# Swapping side chains in an antibody against a bacterial carrier domain

The target is a carrier domain-containing protein from Pseudomonadota: MQLNFENLRPQIAKALDIDPADLEPTTILSGNEKWDSFAVLSVVALVTEHTGKQLTLPDVAKLGAVSDLVGLVQKLKGN

The starting binder is an antibody Fv: VH: EVQLVQSGAEVKKPGSSVKVSCKASGYTFTSHIMHWVRQAPGQGLEWIGYIRPKNGNTKYAQKFQGRVTLTSDKSTSTAYMELSSLRSEDTAVYYCARLGKKTLELDVWGQGTTVTVSS VL: DIQMTQSPSSLSASVGDRVTITCRASEHGDYYLSWYQQKPGKVPKLLIYNVDSLEEGVPSRFSGSGSGTDFTLTISSLQPEDVATYYCQHTLNLIFTFGQGTRLEIK

The predicted pose of the binder on its target:
């Protein structure tokens, strides 16, 4: 599976508890009301699932928008 | 100041149920998962489960599946743990604890609620 | 569910000693591993998160290490106020598991 926004959309939307159709690359993570500790933990698990690598807590703190998350996943995958 | 304040001690008979409350203050209640952990006298910590206050989603430890129900009330910022079919081995201190967003660990604990199950 | 096994179950040590407590997970996985301290009569308190990160306000004599299935909490120079039970806790796939605890006393 290619690690791009569209392939990650369902998992990210589920973490935020929103309709996948409402998710955009610019959707805010940090600072969003829907960015609760479940969402953070689910994103960490998602990154490990796709990359085999444990997301660092500073990297989580830097996630401002969905595009930042997608970029981080691509970076950690080995590219 | 972030606080979790739990309901008072309970004495119950075997076969009955108990419902413990945990009122949160000093933070946005829906921003953090609430966990429940118990500790039998002289024993270690045992994870029971969590609730996501935002939408009511729960996860329970396998040992408690079928006997525990976690709920929450956003309007009062209160989480609840109900444990049914009580046995003497359920005698314990029951804690609520929230999951921190920066640490992803239980960073704030309630004071504990002692539940005693005896005939 | 994953099991966490701590060693030793209890120990006595002298003020100034280096103390090492270990925690072994029954499975390898992606995880967050932490250590909690519970002093007698008190609620548990987070000491270390993410294997080796010190919680704010925790003295620097505490440290954590490990990877895979084997993890260690170290107290570099034991102090009288460190009398407590120590728990490791592992999170795997949103399932939370505590070790059985290690009781630490001053002899």
């Amino acid at each position: 599976m290619q690690l791009n926004f569209e392939n990650l959309r369902p998992q990210i939307a589920k973490a935020l508890d929103i309709d996948p159709a409402d998710l955009e690359p610019t959707t805010i993570l940090s600072g969003n009301e829907k960015w609760d500790s479940f969402a953070v933990l689910s994103v960490v698990a998602l990154v490990t699932e796709h990359t085999g690598k444990q997301l660092t807590l500073p990297d989580v703190a830097k996630l401002g928008a969905v595009s930042d998350l997608v970029g981080l996943v691509q970076k950690l995958k080995g590219n | 100041e972030v606080q979790l304040v739990q309901s008072g001690a309970e004495v119950k008979k075997p076969g009955s149920s108990v419902k413990v409350s945990c009122k949160a203050s000093g933070y946005t209640f829906t921003s953090h998962i609430m966990h429940w952990v118990r500790q039998a006298p002289g024993q270690g910590l045992e994870w029971i489960g969590y609730i996501r206050p935002k939408n009511g989603n729960t996860k329970y430890a396998q040992k408690f599946q079928g006997r525990v129900t976690l709920t929450s009330d956003k309007s009062t910022s209160t989480a609840y743990m109900e444990l049914s079919s009580l046995r003497s081995e359920d005698t314990a201190v029951y804690y609520c604890a929230r999951l921190g967003k920066k640490t992803l660990e239980l960073d704030v604990w309630g004071q504990g609620t002692t539940v005693t199950v005896s005939s | 569910d994953i099991q966490m096994t701590q060693s030793p179950s209890s120990l006595s040590a002298s003020v100034g000693d280096r103390v090492t407590i270990t925690c072994r997970a029954s499975e390898h996985g992606d995880y967050y591993l932490s250590w909690y301290q519970q002093k007698p009569g008190k609620v548990p308190k987070l000491l270390i998160y993410n294997v080796d990160s010190l919680e704010e306000g925790v003295p620097s004599r505490f440290s954590g290490s490990g990877s895979g299935t084997d993890f260690t909490l170290t107290i570099s120079s034991l102090q009288p106020e460190d009398v407590a039970t120590y728990y490791c806790q592992h999170t795997l796939n949103l399932i939370f598991t505590f070790g059985q605890g290690t009781r630490l006393e001053i002899k």

Binder residues carry H: or L: for the heavy or light chain, and target residues have no prefix. Numbering runs sequentially along each chain.

The site centres on a helix displaying S37 and the hydrophobic F38, V40, L41 and V44. On one side, the heavy chain meets charged loop residues, including D17, K34 and D36. On the other, the light chain reaches the stretch from Q54 to L57.

Every structure and effect on binding here is computed from a predicted interface, with nothing measured. Each mutant is compared with the parent, the best design so far.

1. Q: Could you say whether H:L99→Y with L:Y31→Q is favourable for binding? A: No, the pair is predicted to be unfavourable. Both positions keep their backbone hydrogen bonds, to S37 and Q54 respectively, and H:Y99 still rests against S37 and L41. Nearby, however, H:L104 loses L41 and L:L94 loses F38. Poorer coverage of the hydrophobic helix may be the cost, though neither swap can be singled out.

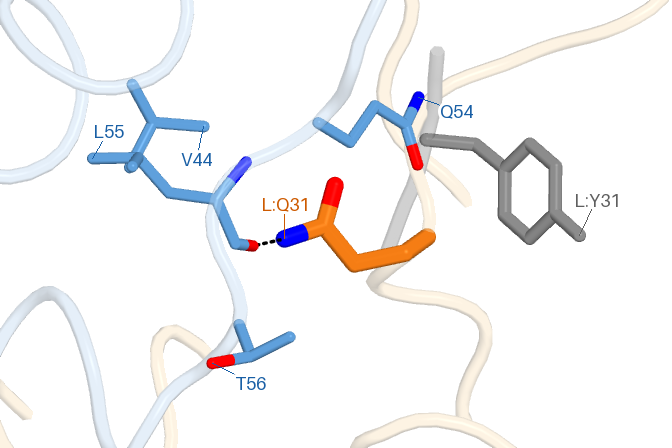
L:Y31→Q is shown near V44, Q54, L55 and T56, with the old side chain gray, the new one orange and target residues blue. Here and below, any dashes link polar atoms that lie close in one sampled model; the description keeps to bonds found in a majority of the models.

2. Q: Is H:R52→D with L:Y32→N likely to harm binding? A: Yes, the predicted harm is large. In the parent, H:R52 in CDR-H2 forms a salt bridge with D36, hydrogen-bonds to the A15 backbone and lies against F38, while L:Y32 touches V44. The mutant cannot be placed reliably on the target. An aspartate facing D36 plausibly turns attraction into repulsion, but losing the tyrosine ring may matter too.

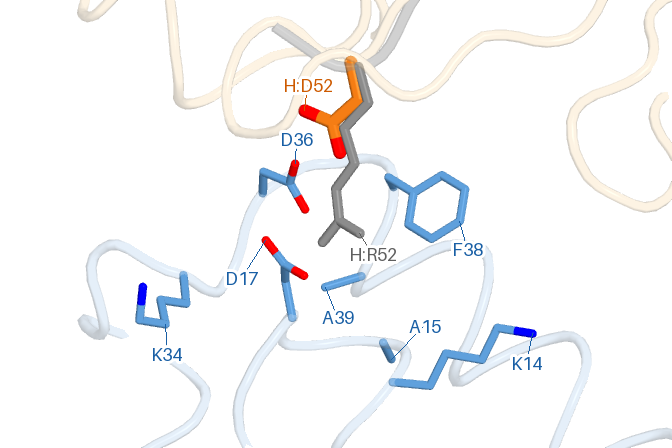
H:R52→D is overlaid on the parent's pose beside A15, D36 and F38.

3. Q: Does the mutant with H:I33→P and H:R52→N outperform the parent? A: No, it is predicted to underperform badly, and its position is uncertain. The parent's H:I33 touches F38 and makes a backbone hydrogen bond to S37. Proline has no backbone NH to donate, and asparagine lacks arginine's charge and reach, so either swap could undo the hold on this end of the helix.

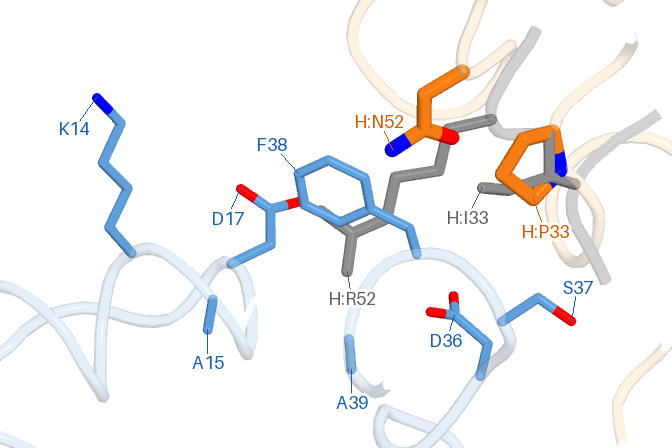
H:I33→P and H:R52→N appear with A15, D36, S37 and F38.

4. Q: What's the verdict on H:H32→S? A: Favourable: predicted binding improves, and this becomes the parent. Histidine and serine alike only graze D36 and S37 from CDR-H1. The changes lie elsewhere: H:K54 gains a hydrogen bond to the E33 backbone and H:K101 reaches V40, while H:L104 loses L41. The smaller side chain may let the neighbouring loops settle differently.

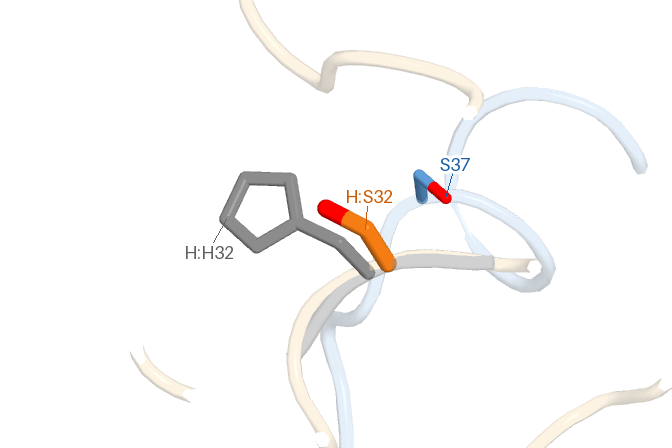
H:H32→S is shown next to S37.

5. Q: How would you characterise the outcome of L:G29→N? A: Modelled binding is impaired. The glycine in CDR-L1 makes a backbone hydrogen bond to Q54, whereas asparagine finds no lasting contact. L:D30 also lets go of A45 and T48, and L:Y31 of V44. New contacts from L:Y32 to L55 and L:T91 to L41 do not compensate. Glycine's flexibility may allow a loop shape that suits this edge of the site.

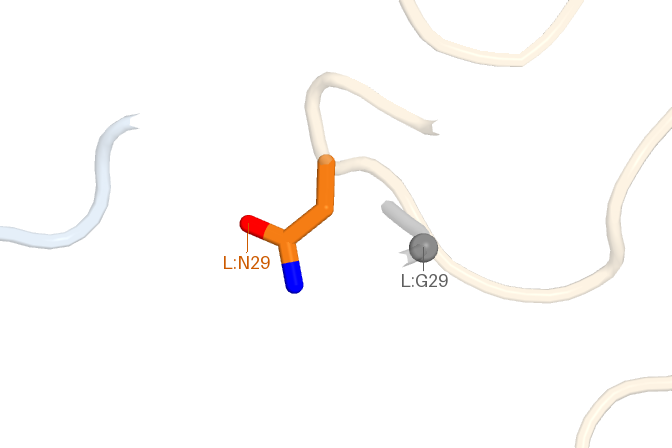
L:G29→N is shown with the parent overlaid on the new pose and no target residue close enough to draw.

6. Q: Should L:F96→Y go into an affinity-maturation round? A: No, it is predicted to undermine binding severely. L:F96 in CDR-L3 sits against L41, and the tyrosine version has no dependable docking position. The only addition is a hydroxyl, which suggests that this hydrophobic spot lacks either room or a hydrogen-bonding partner for it.

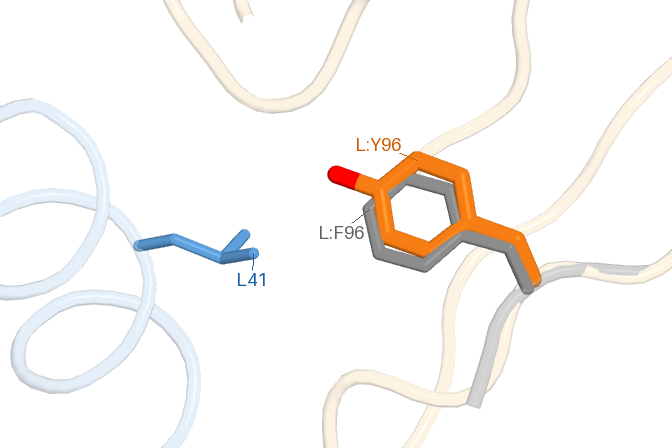
L:F96→Y is overlaid on the parent's pose beside L41.

7. Q: Could you tell me whether H:Y50→R is a favourable change? A: No, it is computed to be strongly unfavourable. The parent sets the H:Y50 ring against F38, while the mutant's placement is too uncertain to read contacts from. A flexible, charged arginine is probably a poor substitute for an aromatic partner to that phenylalanine.

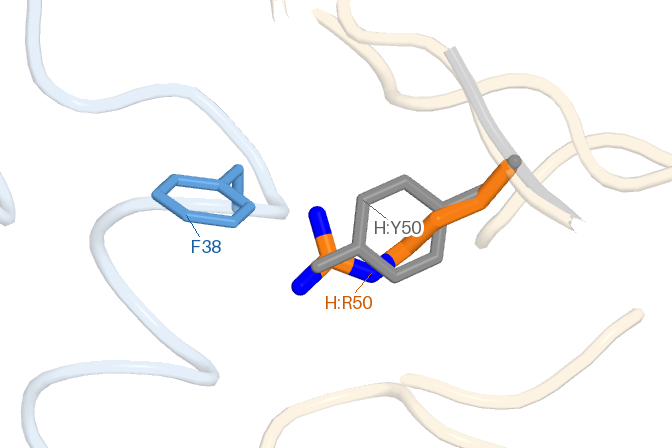
H:Y50→R is overlaid on the parent's pose beside F38.

8. Q: Is H:I33→Y likely to be harmful to binding? A: Yes, it is expected to be very harmful. The isoleucine nestles against S37 and F38 while its backbone bonds to S37. With tyrosine, no convincing complex emerges. The larger ring may not fit where the binder's backbone comes so close to the helix.

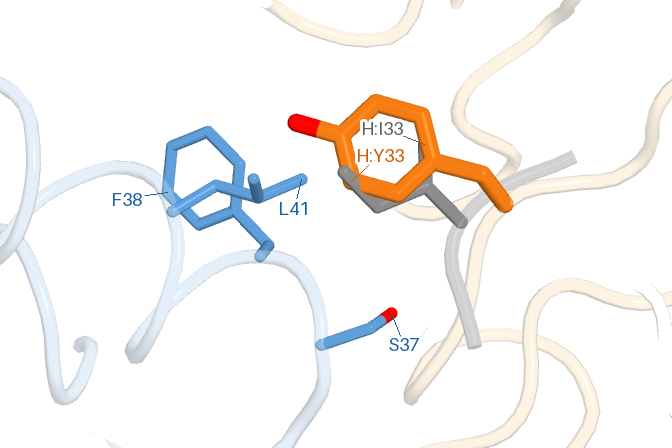
H:I33→Y is shown with S37, F38 and L41.

9. Q: Does H:R52→L with H:L99→K outperform the parent at binding? A: No, it falls far behind in the prediction, with no trustworthy bound arrangement. Leucine cannot reproduce the H:R52 salt bridge to D36, and lysine brings a charge to where H:L99 meets S37 and L41. Both look like chemical mismatches, but their effects cannot be separated here.

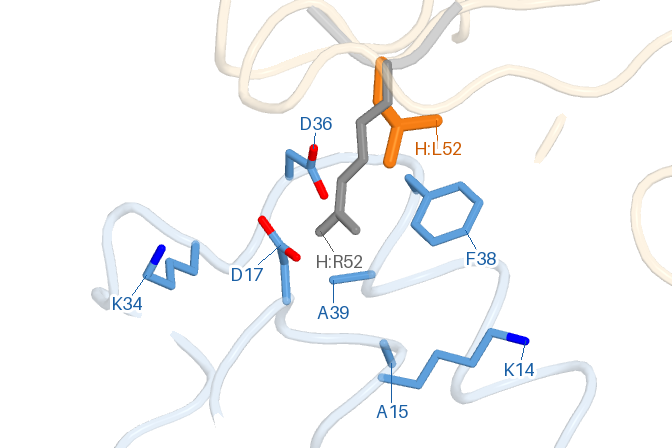
H:R52→L is overlaid on the parent's pose near A15, D36 and F38.

10. Q: What's the verdict on L:L94→W? A: Unfavourable, with weaker predicted binding. Tryptophan keeps the leucine's contacts with F38 and L41 and adds S42, and H:L104 regains L41. In CDR-L1, though, L:G29 and L:Y32 lose their hydrogen bonds to Q54, and L:Y31 loses L57. The bulky ring may nudge the light chain out of position, outweighing the local gain.

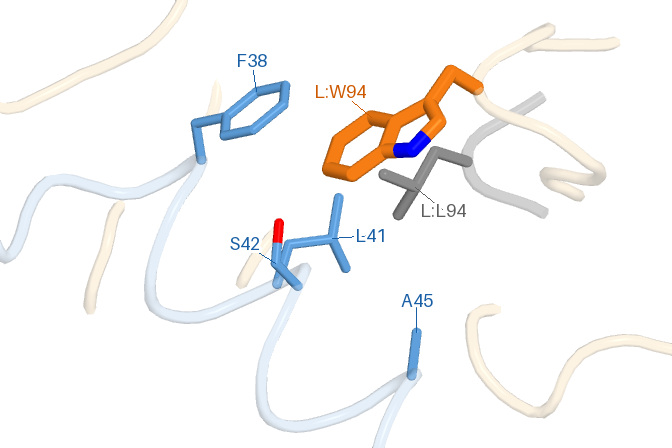
L:L94→W appears with F38, L41, S42 and A45.

11. Q: How would you describe binding after H:S31→H? A: It is greatly impaired in the prediction. Histidine preserves the serine's backbone-to-backbone hydrogen bond with S37, so the local contacts do not explain the drop. Across the interface, L:G29 and L:Y32 again lose their bonds to Q54, and L:Y31 leaves L57. Accommodating a larger residue here might tilt the whole Fv.

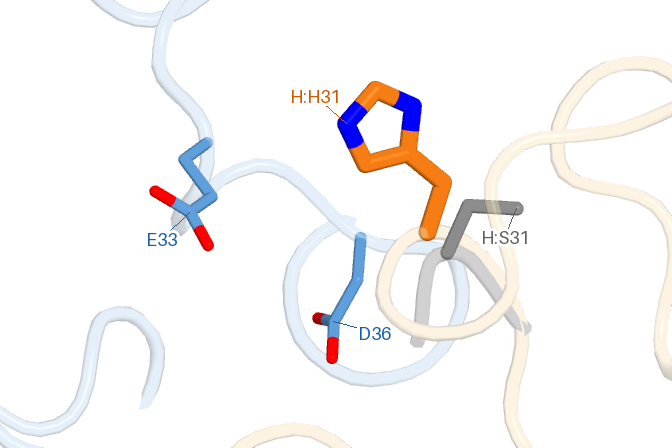
H:S31→H is shown near E33 and D36.

12. Q: Does H:K101→E belong in an affinity-maturation round? A: No, it sharply undermines computed binding. From CDR-H3, the lysine hydrogen-bonds to the W35 backbone and runs along D36, S37 and V40. The mutant has no well-defined place on the target. Glutamate's side chain cannot donate that bond, and its negative charge probably sits poorly beside D36.

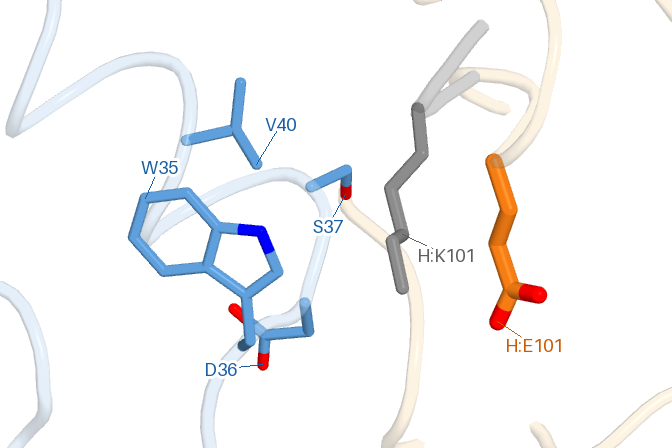
H:K101→E appears with W35, D36, S37 and V40.

13. Q: Could you say whether H:K54→R is favourable for binding? A: Yes, it is predicted to be favourable, and the mutant becomes the parent. The lysine's hydrogen bond to the E33 backbone gives way to arginine lying against K34. Arginine keeps a positive charge near the acidic E33 and D36, and its broad, flat tip may fit this loop better. The contacts alone do not settle why the trade helps.

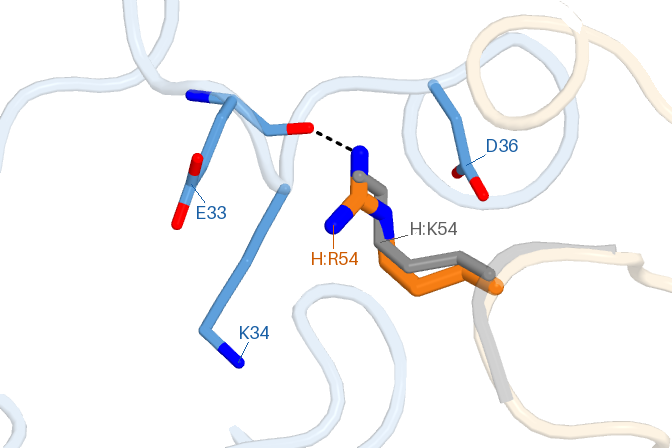
H:K54→R is shown with E33, K34 and D36.

14. Q: Is H:R52→N with L:Y32→N likely to hurt binding? A: Yes, predicted binding suffers heavily, and the docking becomes unreliable. In this parent, L:Y32 bonds to the Q54 backbone and leans on Q54 and T56, while H:R52 still engages A15, D36 and F38. The shorter asparagines probably fall short on both flanks of the site, though either could account for most of the loss.

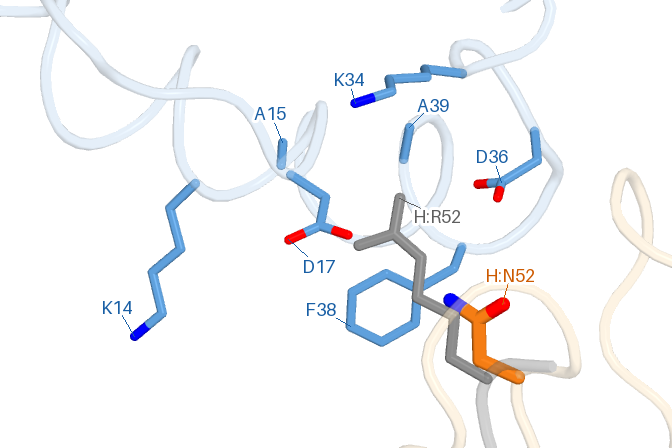
H:R52→N is shown near A15, D17, D36 and F38.

15. Q: Does the H:R52→Y mutant outperform the parent? A: No, it is predicted to underperform by a wide margin, without a credible bound structure. This time H:R52 changes alone, so the loss belongs to that position. Tyrosine could in principle cover F38, but it cannot form a salt bridge with D36. Arginine's combination of charge, reach and hydrogen bonding seems to matter, which fits the mutants carrying aspartate, asparagine or leucine here.

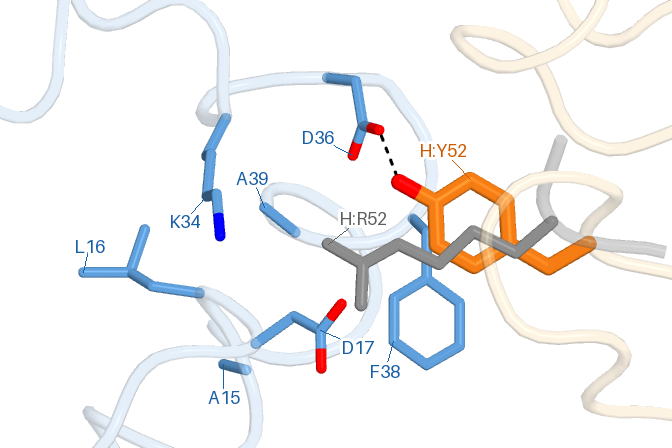
H:R52→Y appears with A15, D17, D36 and F38.

16. Q: What's the verdict on L:D30→W? A: Unfavourable, as modelled binding weakens. The aspartate touches A45 and makes a backbone hydrogen bond to T48. Tryptophan instead spreads over T48, G52 and Q54 and bonds to the G52 backbone. Meanwhile L:Y32 takes over V44 from L:Y31 and loses its own bond to Q54. The big ring seems to gain its contacts at the expense of the loop's fit.

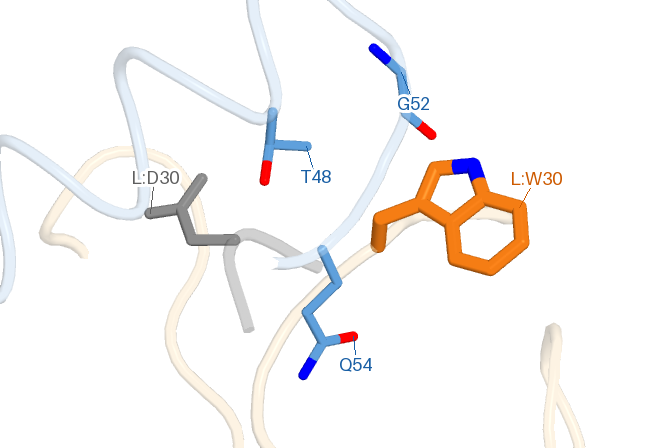
L:D30→W is shown beside T48, G52 and Q54, with the parent overlaid on the new pose.

17. Q: How would you characterise H:K102→G with L:T91→I? A: Predicted binding improves, and both swaps are kept. H:K102 only brushes L57, as does the glycine replacing it. L:T91 has no consistent target contact, whereas L:I91 reaches L41. Extra hydrophobic packing is a plausible explanation, but glycine could also relax CDR-H3, and neither swap is tested alone.

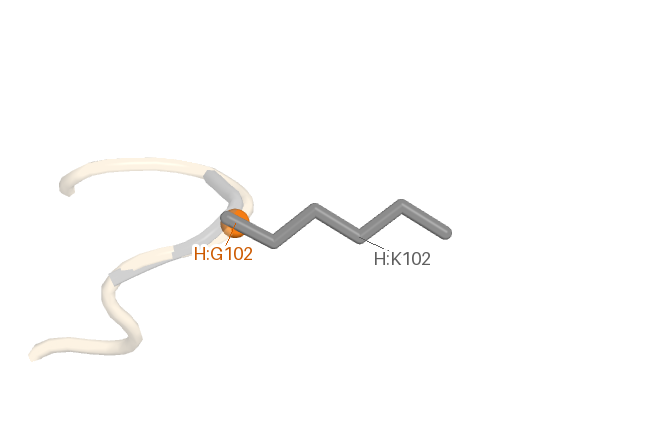
H:K102→G is shown with no target residue near enough to draw.

The best design combines H:H32→S, H:K54→R, H:K102→G and L:T91→I. It is predicted to bind far better than the starting Fv, and its interface is modelled with confidence.

Its sequence is: VH: EVQLVQSGAEVKKPGSSVKVSCKASGYTFTSSIMHWVRQAPGQGLEWIGYIRPRNGNTKYAQKFQGRVTLTSDKSTSTAYMELSSLRSEDTAVYYCARLGKGTLELDVWGQGTTVTVSS VL: DIQMTQSPSSLSASVGDRVTITCRASEHGDYYLSWYQQKPGKVPKLLIYNVDSLEEGVPSRFSGSGSGTDFTLTISSLQPEDVATYYCQHILNLIFTFGQGTRLEIK

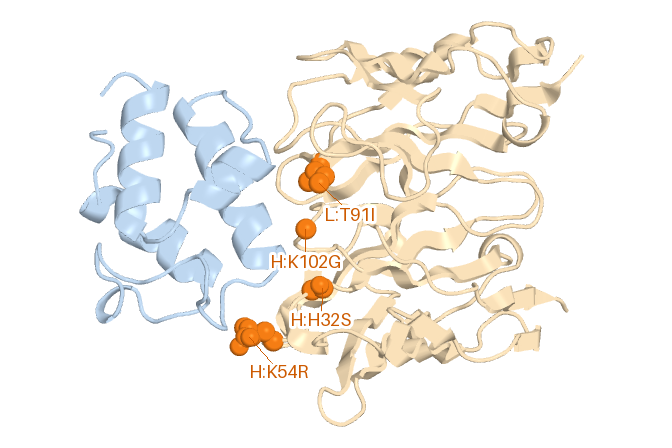
The final complex shows the target in pale blue and the binder in pale orange, with side chains that differ from the start as orange spheres.

For this target, the predictions favour a close-fitting hydrophobic centre. H:I33, H:Y50 and L:L94 surround F38, while H:L99, L:I91, L:L94 and L:F96 cover L41, and H:L104 meets V40 and L57. Backbone hydrogen bonds from H:S31, H:I33 and H:L99 hold S37, with small serines preferred over histidines at H:31 and H:32.

Around D36, they favour long, positively charged side chains: arginine at H:52, lysine at H:101 and arginine at H:54, with the polar H:N55 bonding to D17 nearby. On the opposite flank, they favour keeping L:G29, L:D30, L:Y31 and L:Y32, which together hydrogen-bond to T48 and Q54.

The predictions argue against placing acidic residues beside D36, adding charge or polarity against F38 and L41, or adding bulk at H:31, H:33, L:30 and L:94. A larger side chain can gain contacts of its own while its neighbours lose theirs, so judge each swap across the whole interface.